Interviewer: The target is a thioredoxin domain-containing protein from Bacteroidota.

Target sequence: MKKFSLFALIYLVVVTSSAQTQLPSVQLSTLKGETISSTALLNDKVPVVISFWSTICKPCIEELNAFKDQWAKWQKEVNFQLVAVSTDDARSVARVRGFAASREWPFTILLDKNQDFKRALNVNSIPQLYIIGTDGKIVYSHIGYTPGSETKVLEVLKGL

Starting minibinder: QSYSSADRFYRAALRFLREQNADDESLDALYYAYRDYLSGMDEEDFFELAGAVVYDFLERKREQ

In silico complex, binder last:
């Protein structure tokens, strides 16, 4: 009984850690100050690439620039959304908006002003990227960026 | 004598935004970019972020 209960407890802990396979529900802000639920990202019924970044994260910016450079090509090859979630402080909204606009980034920018999305997805370092299937399941993730590694994201998207 | 190029840029940008009656959103974002500089951000990165704040303000003003 006690040995079985210990194994069941360990199994439940492992399973609950793996249960982070679903997109968590949190409140995010648009650059215009509107509040939206993260689950609203599933409304278009296409895969969602979620990229955590900040204005002070040079490798984050390199990854997003790589997505920008490939944007027109990839949008013709596969149907998906890209959502760049800023972890910048809530008082830096104008900085985030101007930064993204001056780079002509074509994808959606959202703010995780209270860090709830970052915490719910256990994002401890950036860049960190997730691909969410149309059913809300996390089907891929990676941490960090190396030039060229963005092609893996397209490869995963094509396999959905 | 003690003013860096970043310090001069910050003060000029702040004066400009105040003269244009910029909202607290712009002023706060500029201030926190300067705080990042004071905490060790290099000068070139500061110019980029402070410039993004001013750019954002000018774009929003143009759209009014």
């Amino acid at each position: 009984m006690k040995k079985f209960s210990l194994f069941a407890l360990i199994y439940l802990v492992v399973v609950t850690s793996s249960a982070q396979t679903q997109l968590p529900s949190v409140q995010l802000s648009t650059l215009k100050g509107e509040t939206i639920s993260s689950t609203a990202l599933l409304n278009d019924k296409v895969p969602v690439v979620i990229s955590f970044w900040s204005t002070i994260c040079k490798p984050c910016i390199e990854e997003l620039n790589a997505f920008k450079d490939q944007w027109a090509k990839w949008q013709k090859e596969v149907n998906f959304q890209l959502v760049a979630v800023s972890t910048d402080d809530a008082r830096s909204v104008a900085r985030v908006r101007g930064f993204a606009a001056s780079r002509e980034w074509p994808f959606t920018i959202l703010l995780d002003k209270n860090q709830d999305f970052k915490r719910a997805l256990n994002v401890n370092s950036i860049p960190q990227l997730y691909i969410i299937g149309t059913d809300g399941k996390i089907v891929y993730s990676h941490i960090g960026y190396t030039p060229g590694s963005e092609t893996k994201v397209l490869e995963v998207l094509k396999g959905l | 004598q003690s003013y860096s190029s970043a310090d001069r840029f910050y003060r000029a940008a702040l004066r400009f935004l105040r003269e244009q009656n910029a909202d607290d959103e712009s002023l706060d974002a500029l201030y926190y970019a300067y705080r990042d500089y004071l905490s060790g951000m290099d000068e070139e990165d500061f110019f980029e972020l402070a410039g993004a704040v001013v750019y954002d303000f000018l774009e929003r003003k143009r759209e009014q």

Designer: All structures and binding changes here are computed, and none is confirmed by measurement.

Interviewer: Do Glu48 to Asp and Asp56 to Val give the binder better affinity?

Designer: No, predicted affinity is far poorer, with no reliable pose. Glu48 originally pairs with target Arg103 and rests on Phe99, while Asp56 pairs with target Arg97. Shortening one acid and removing the other may undermine both salt bridges.

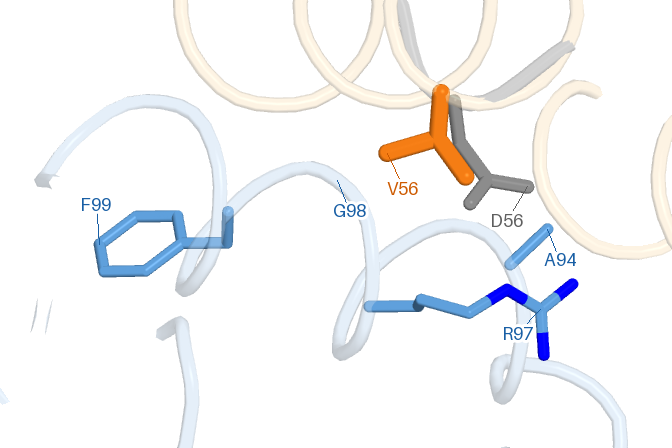
Asp56 to Val overlaid on the parent pose, with the old side chain gray, the new orange, and target Ala94, Arg97, Gly98 and Phe99 blue. Dashes in these pictures mark polar contacts in a single prediction; only those that persist from model to model count as bonds in the text.

Interviewer: What does Glu25 to Gln do to complex formation?

Designer: It is predicted to be strongly disfavoured, and the binder finds no clear placement. Glu25, on the second helix, lies against target Val93 and pairs with Arg97. Glutamine is similar in size but neutral, so the charge seems to matter.

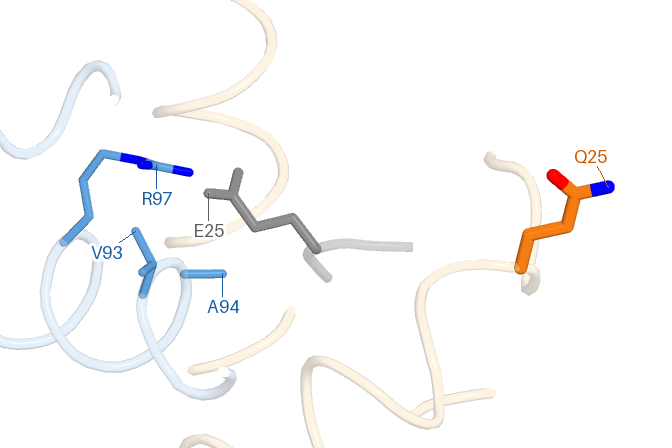
Glu25 to Gln overlaid on the parent pose, near target Val93, Ala94 and Arg97.

Interviewer: Do Ala29 to Gly, Ala33 to Pro and Asp42 to Asn compromise binding?

Designer: Yes, severely in the prediction, leaving the pose uncertain. Ala29 nestles against target Ser92 and Ala94 and makes a backbone hydrogen bond to Arg91; the other two only graze the target. Glycine and proline could both destabilise the second helix.

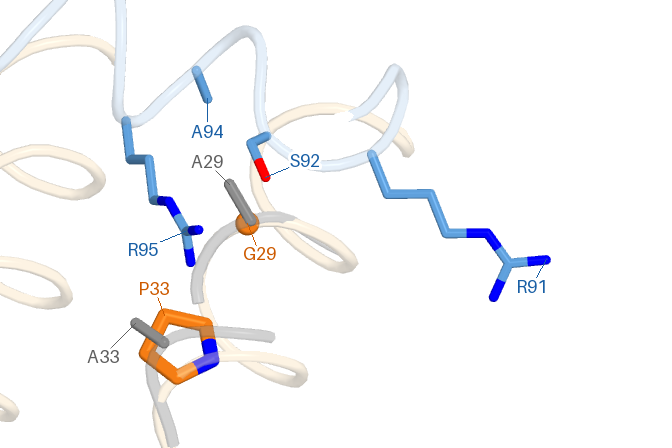
Ala29 to Gly and Ala33 to Pro, near target Arg91, Ser92, Ala94 and Arg95.

Interviewer: Are Asp28 to Glu, Asp45 to Asn and Ala52 to Gly an upgrade?

Designer: No, a large predicted downgrade, without a dependable pose. Asp28 is peripheral, but on the third helix Asp45 pairs with target Lys58 and Ala52 fits against target Gly98 and Phe99. Losing either that charge or that methyl group could be responsible.

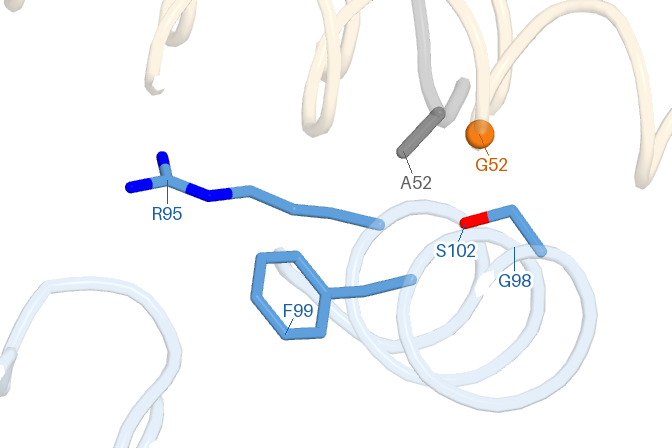
Ala52 to Gly, near target Arg95, Gly98, Phe99 and Ser102.

Interviewer: Do Asp45 to Ser, Glu48 to Asp and Ala52 to Ser improve affinity?

Designer: No, computed affinity is far poorer. Ser45 loses the salt bridge to target Lys58, and Asp48 still pairs with target Arg103 but leaves Phe99. Ser52 keeps alanine's contacts, though its hydroxyl may suit that nonpolar patch poorly.

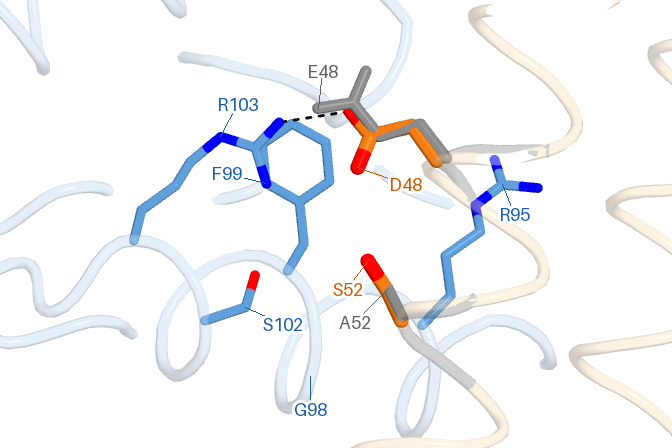
Ala52 to Ser and Glu48 to Asp, near target Gly98, Phe99 and Arg103.

Interviewer: How do Ala29 to Leu, Tyr32 to Phe and Glu48 to Asp affect complex formation?

Designer: It is predicted to be strongly disfavoured, with no settled pose. Leucine may crowd the close fit at position 29, and phenylalanine lacks the hydroxyl with which tyrosine can hydrogen-bond to target Arg91. Position 48 is shortened too, so the cause is unresolved.

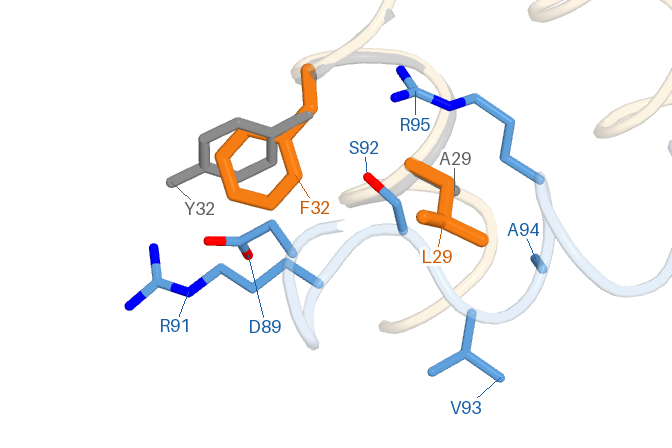
Ala29 to Leu and Tyr32 to Phe overlaid on the parent pose, near target Arg91, Ser92 and Ala94.

Interviewer: Do Arg35 to Glu and Glu59 to Gln compromise binding?

Designer: No, they are a predicted improvement, and this mutant becomes the parent sequence. Neither position contacts the target steadily, before or after. Reversing the charge at 35 may suit the arginine-rich target surface, but that is inference, and the swaps come together.

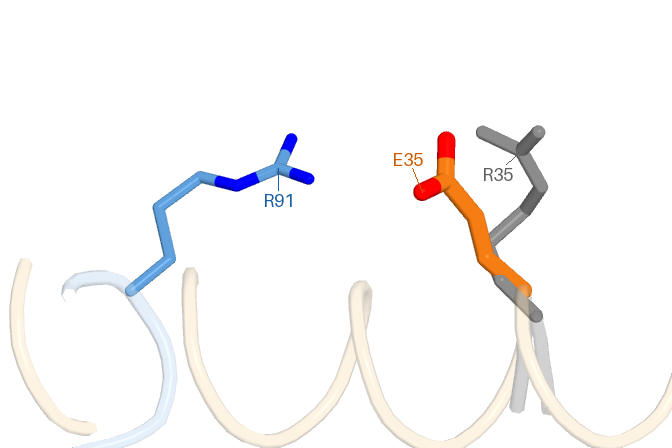
Arg35 to Glu, near target Arg91.

Interviewer: Is Asp36 to Gln an upgrade over that parent sequence?

Designer: No, a large predicted downgrade. The salt bridge to target Arg95 becomes a neutral hydrogen bond, and binder Ala29 slips off target Ala94. Arg95 appears to need a charged partner here.

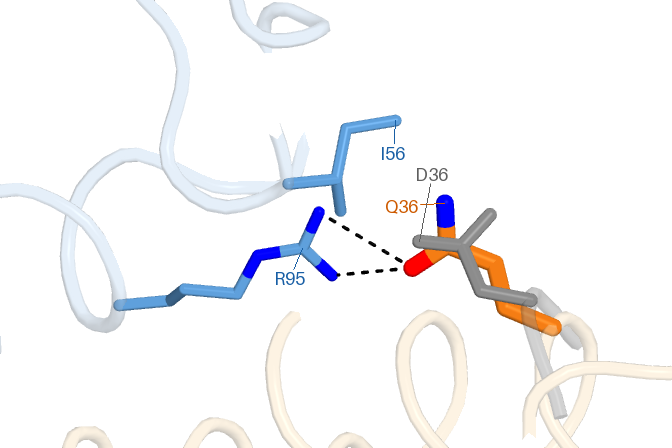
Asp36 to Gln, near target Ile56 and Arg95.

Interviewer: Does Glu44 to Asp give better affinity?

Designer: No, predicted affinity is about equal, so the parent sequence stays. Neither acid has a lasting target contact, and the charge is preserved.

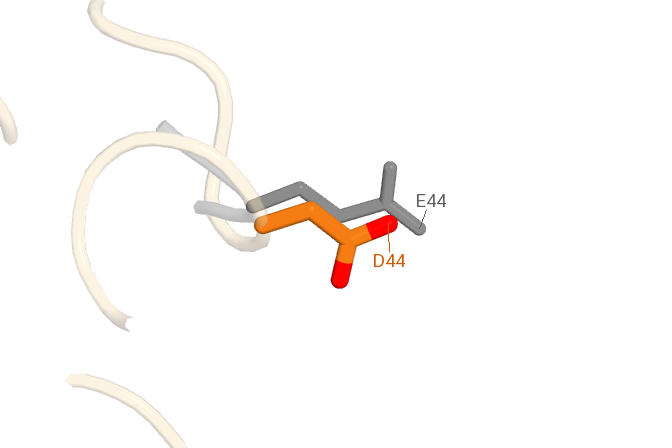
Glu44 to Asp, with no target residue close enough to show.

Interviewer: What happens to complex formation with Ser26 to Pro, Asp28 to Glu and Tyr55 to Phe?

Designer: It is predicted to be disfavoured. Phe55 keeps tyrosine's packing on target Ala101 and Ser102 and adds Gly98, while positions 26 and 28 remain marginal. However, binder Glu25 shifts from target Val93 to Ala94, and binder Ala29 loses Ala94. Proline may be disturbing the second helix.

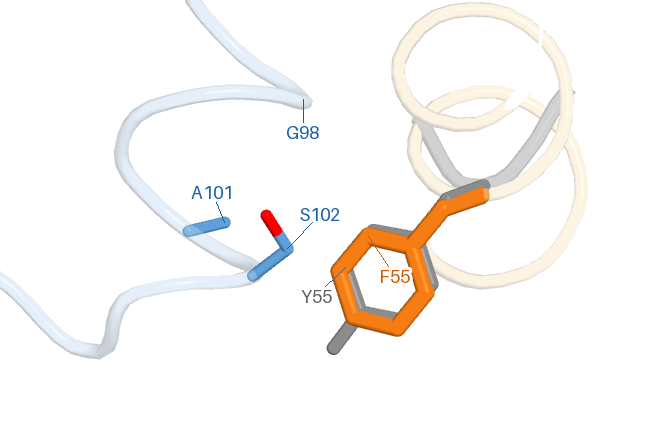
Tyr55 to Phe, near target Gly98, Ala101 and Ser102.

Interviewer: Do Asp28 to Arg, Phe47 to Leu and Arg62 to Lys compromise binding?

Designer: Yes, they are predicted to weaken it. Position 28 loses its faint contact with target Arg91, perhaps through repulsion, and binder Glu25 and Ala29 shift as in the previous mutant. Positions 47 and 62 stay off the interface, though indirect effects are possible.

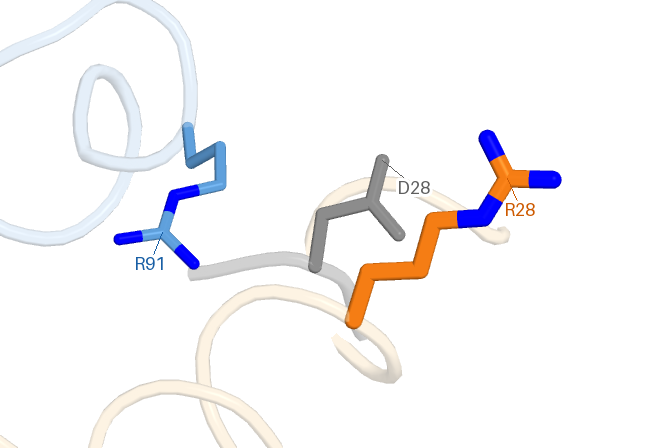
Asp28 to Arg, near target Arg91.

Interviewer: Are Ala29 to Leu, Tyr32 to Glu and Glu35 to Ser an upgrade?

Designer: No, a steep predicted downgrade, with no trustworthy pose. In this parent sequence, Tyr32 lies across target Asp89, Arg91 and Ser92. Glutamate removes the ring and may repel Asp89, while leucine could again crowd position 29. Glu35 has no steady contact to lose.

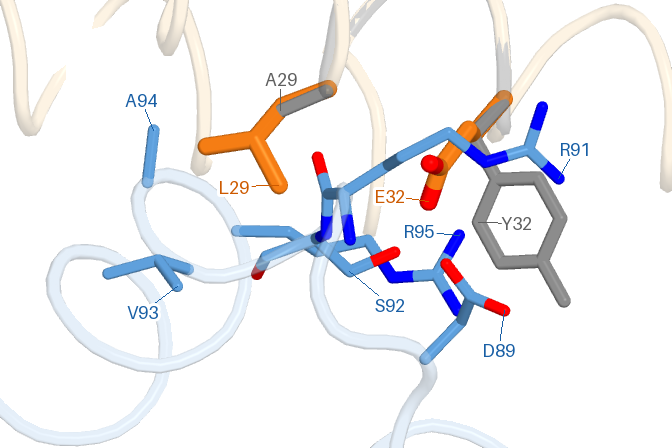
Tyr32 to Glu and Ala29 to Leu overlaid on the parent pose, near target Asp89, Arg91, Ser92 and Ala94.

Interviewer: Do Tyr3 to Phe and Leu58 to Ile improve affinity?

Designer: No, modelled affinity is about equal, and neither swap is kept. Both are conservative and off the interface. Binder Asp56 loses its packing on target Gly98, at no evident cost.

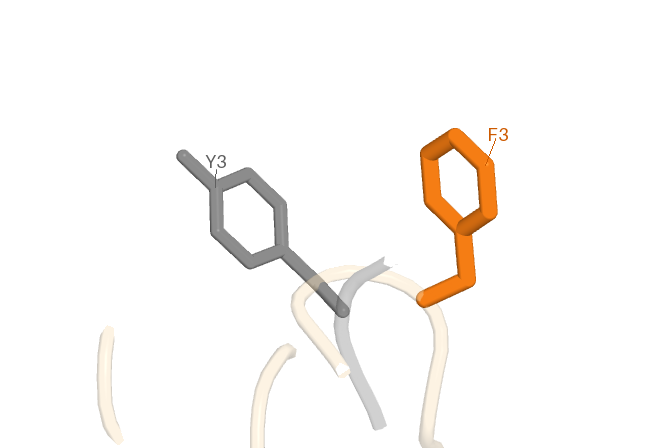
Tyr3 to Phe, with no target residue close enough to show.

Interviewer: How does Met41 to Leu affect complex formation?

Designer: It is predicted to be favoured, making this the new parent sequence. Both side chains only brush target Ile56, but neighbouring binder Asp42 gains a salt bridge to target Lys58, and binder Glu25 adds packing on target Ala94. Leucine may position this loop better.

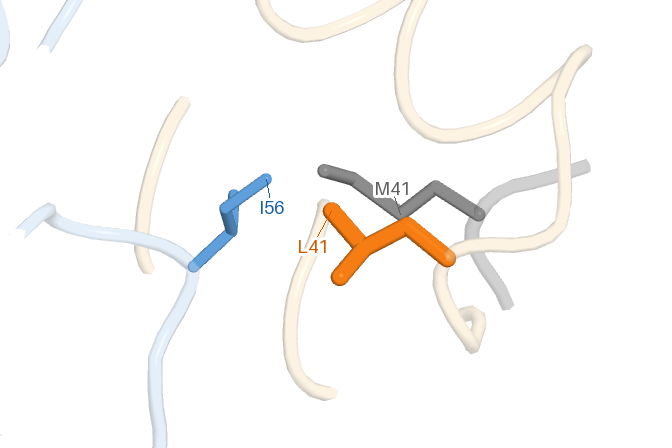
Met41 to Leu, near target Ile56.

Interviewer: Do Asp28 to His, Tyr32 to Trp and Glu48 to Thr compromise binding?

Designer: Yes, predicted binding is weaker. Trp32 still leans on target Arg91 but lacks the tyrosine's hydrogen bond. Thr48 still meets target Phe99 but cannot form a salt bridge with Arg103. His28 stays marginal. Retained packing apparently does not make up for the polar losses.

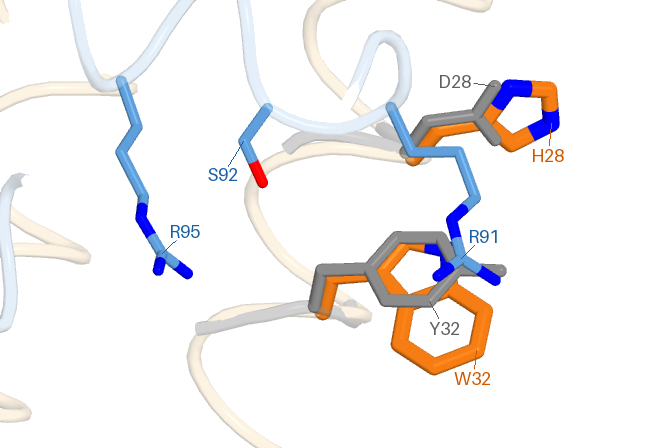
Tyr32 to Trp and Asp28 to His, near target Arg91, Ser92 and Arg95.

Interviewer: Are Ala29 to Ser and Asp36 to Leu an upgrade?

Designer: No, a large predicted downgrade. Ser29 adds hydrogen bonds to the backbone of target Arg91 and Ala94, but Leu36 gives up the salt bridge to target Arg95, and binder Asp42 loses target Lys58. Since neutralising Asp36 alone is so costly, leucine is the likelier cause.

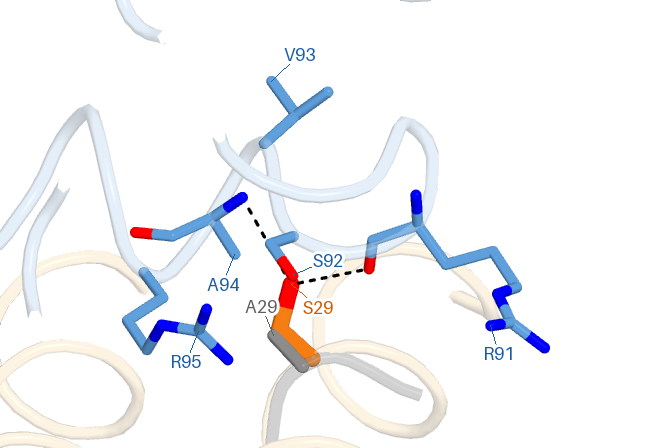
Ala29 to Ser, near target Arg91, Ser92 and Ala94.

Interviewer: Do Tyr10 to Phe, Ala33 to Thr and Arg62 to Lys give better affinity?

Designer: Yes, predicted affinity is better, and all three enter the parent sequence. Where alanine hardly reaches target Arg95, Thr33 packs against it and hydrogen-bonds to it. Binder Tyr32 also reaches Arg95, and binder Glu35 now pairs with target Arg91, although binder Asp42 loses its salt bridge. Positions 10 and 62 make no steady contact, so threonine is the plausible contributor, but it is not tried alone.

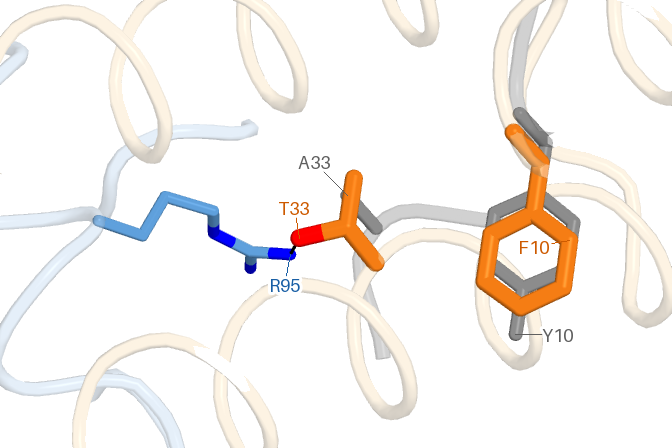
Ala33 to Thr and Tyr10 to Phe, with target Arg95.

Interviewer: What do Tyr31 to Trp, Glu35 to Gln and Leu41 to Ala do to complex formation?

Designer: It is predicted to be disfavoured. Gln35 loses the salt bridge to target Arg91, Ala41 no longer reaches target Ile56, and binder Tyr32 comes off target Arg95. Position 31 stays out of contact. Any of those losses could contribute.

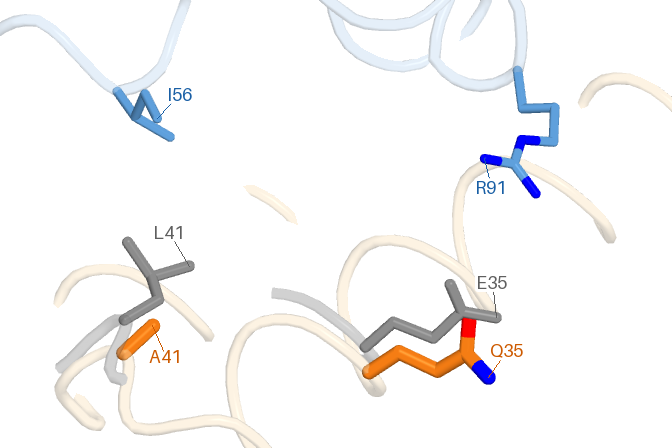
Glu35 to Gln and Leu41 to Ala, near target Ile56 and Arg91.

Interviewer: Do Glu25 to Trp and Tyr32 to Gln compromise binding?

Designer: Yes, heavily in the prediction, and no convincing pose emerges. The mutant removes both an acid paired with target Arg97 and the ring spanning target Asp89, Arg91 and Arg95. That fits the earlier cost of neutralising Glu25 alone.

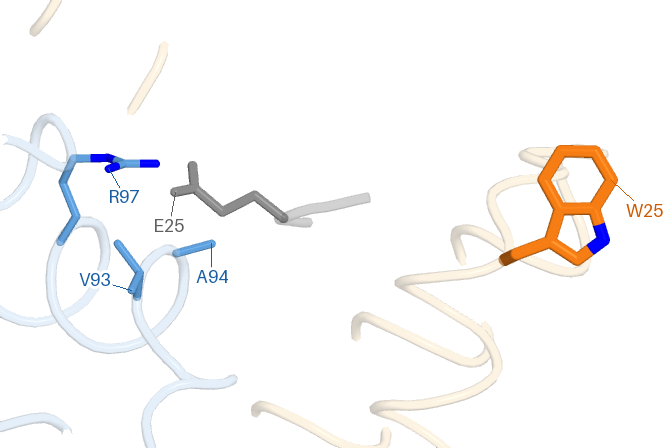
Glu25 to Trp overlaid on the parent pose, near target Val93, Ala94 and Arg97.

Interviewer: Which design comes out best overall?

Designer: The one carrying Tyr10 to Phe, Ala33 to Thr, Arg35 to Glu, Met41 to Leu, Glu59 to Gln and Arg62 to Lys. It is predicted to bind far better than the start, with a confidently modelled interface.

Final sequence: QSYSSADRFFRAALRFLREQNADDESLDALYYTYEDYLSGLDEEDFFELAGAVVYDFLQRKKEQ

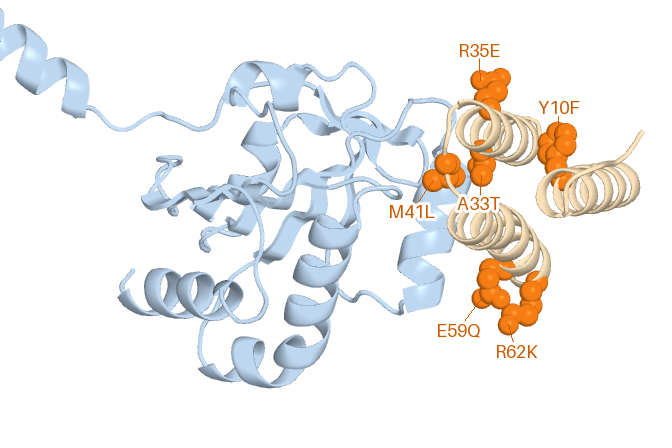
The final complex, with the target pale blue, the binder pale orange and side chains that differ from the start as orange spheres.

Interviewer: What does this target want from a binder?

Designer: The predictions favour acids facing its basic residues. Binder Glu25 and Asp56 meet target Arg97, binder Asp36 meets target Arg95, binder Glu35 meets target Arg91, binder Asp45 meets target Lys58, and binder Glu48 meets target Arg103. The evidence is clearest for Glu25 and Asp36, where a single neutral replacement is very costly.

Among those charges, they favour close packing. The binder has small alanines at 29 and 52, tyrosine at 32, threonine at 33 and leucine at loop position 41. Its Leu49 and Val53 cover target Arg95, and its Tyr55 lies on target Ala101 and Ser102.

They argue against neutralising the paired acids, shortening Glu48, replacing Tyr32, adding bulk at 29, or putting glycine or proline in the contacting helices, though most of those warnings rest on mutants with several swaps.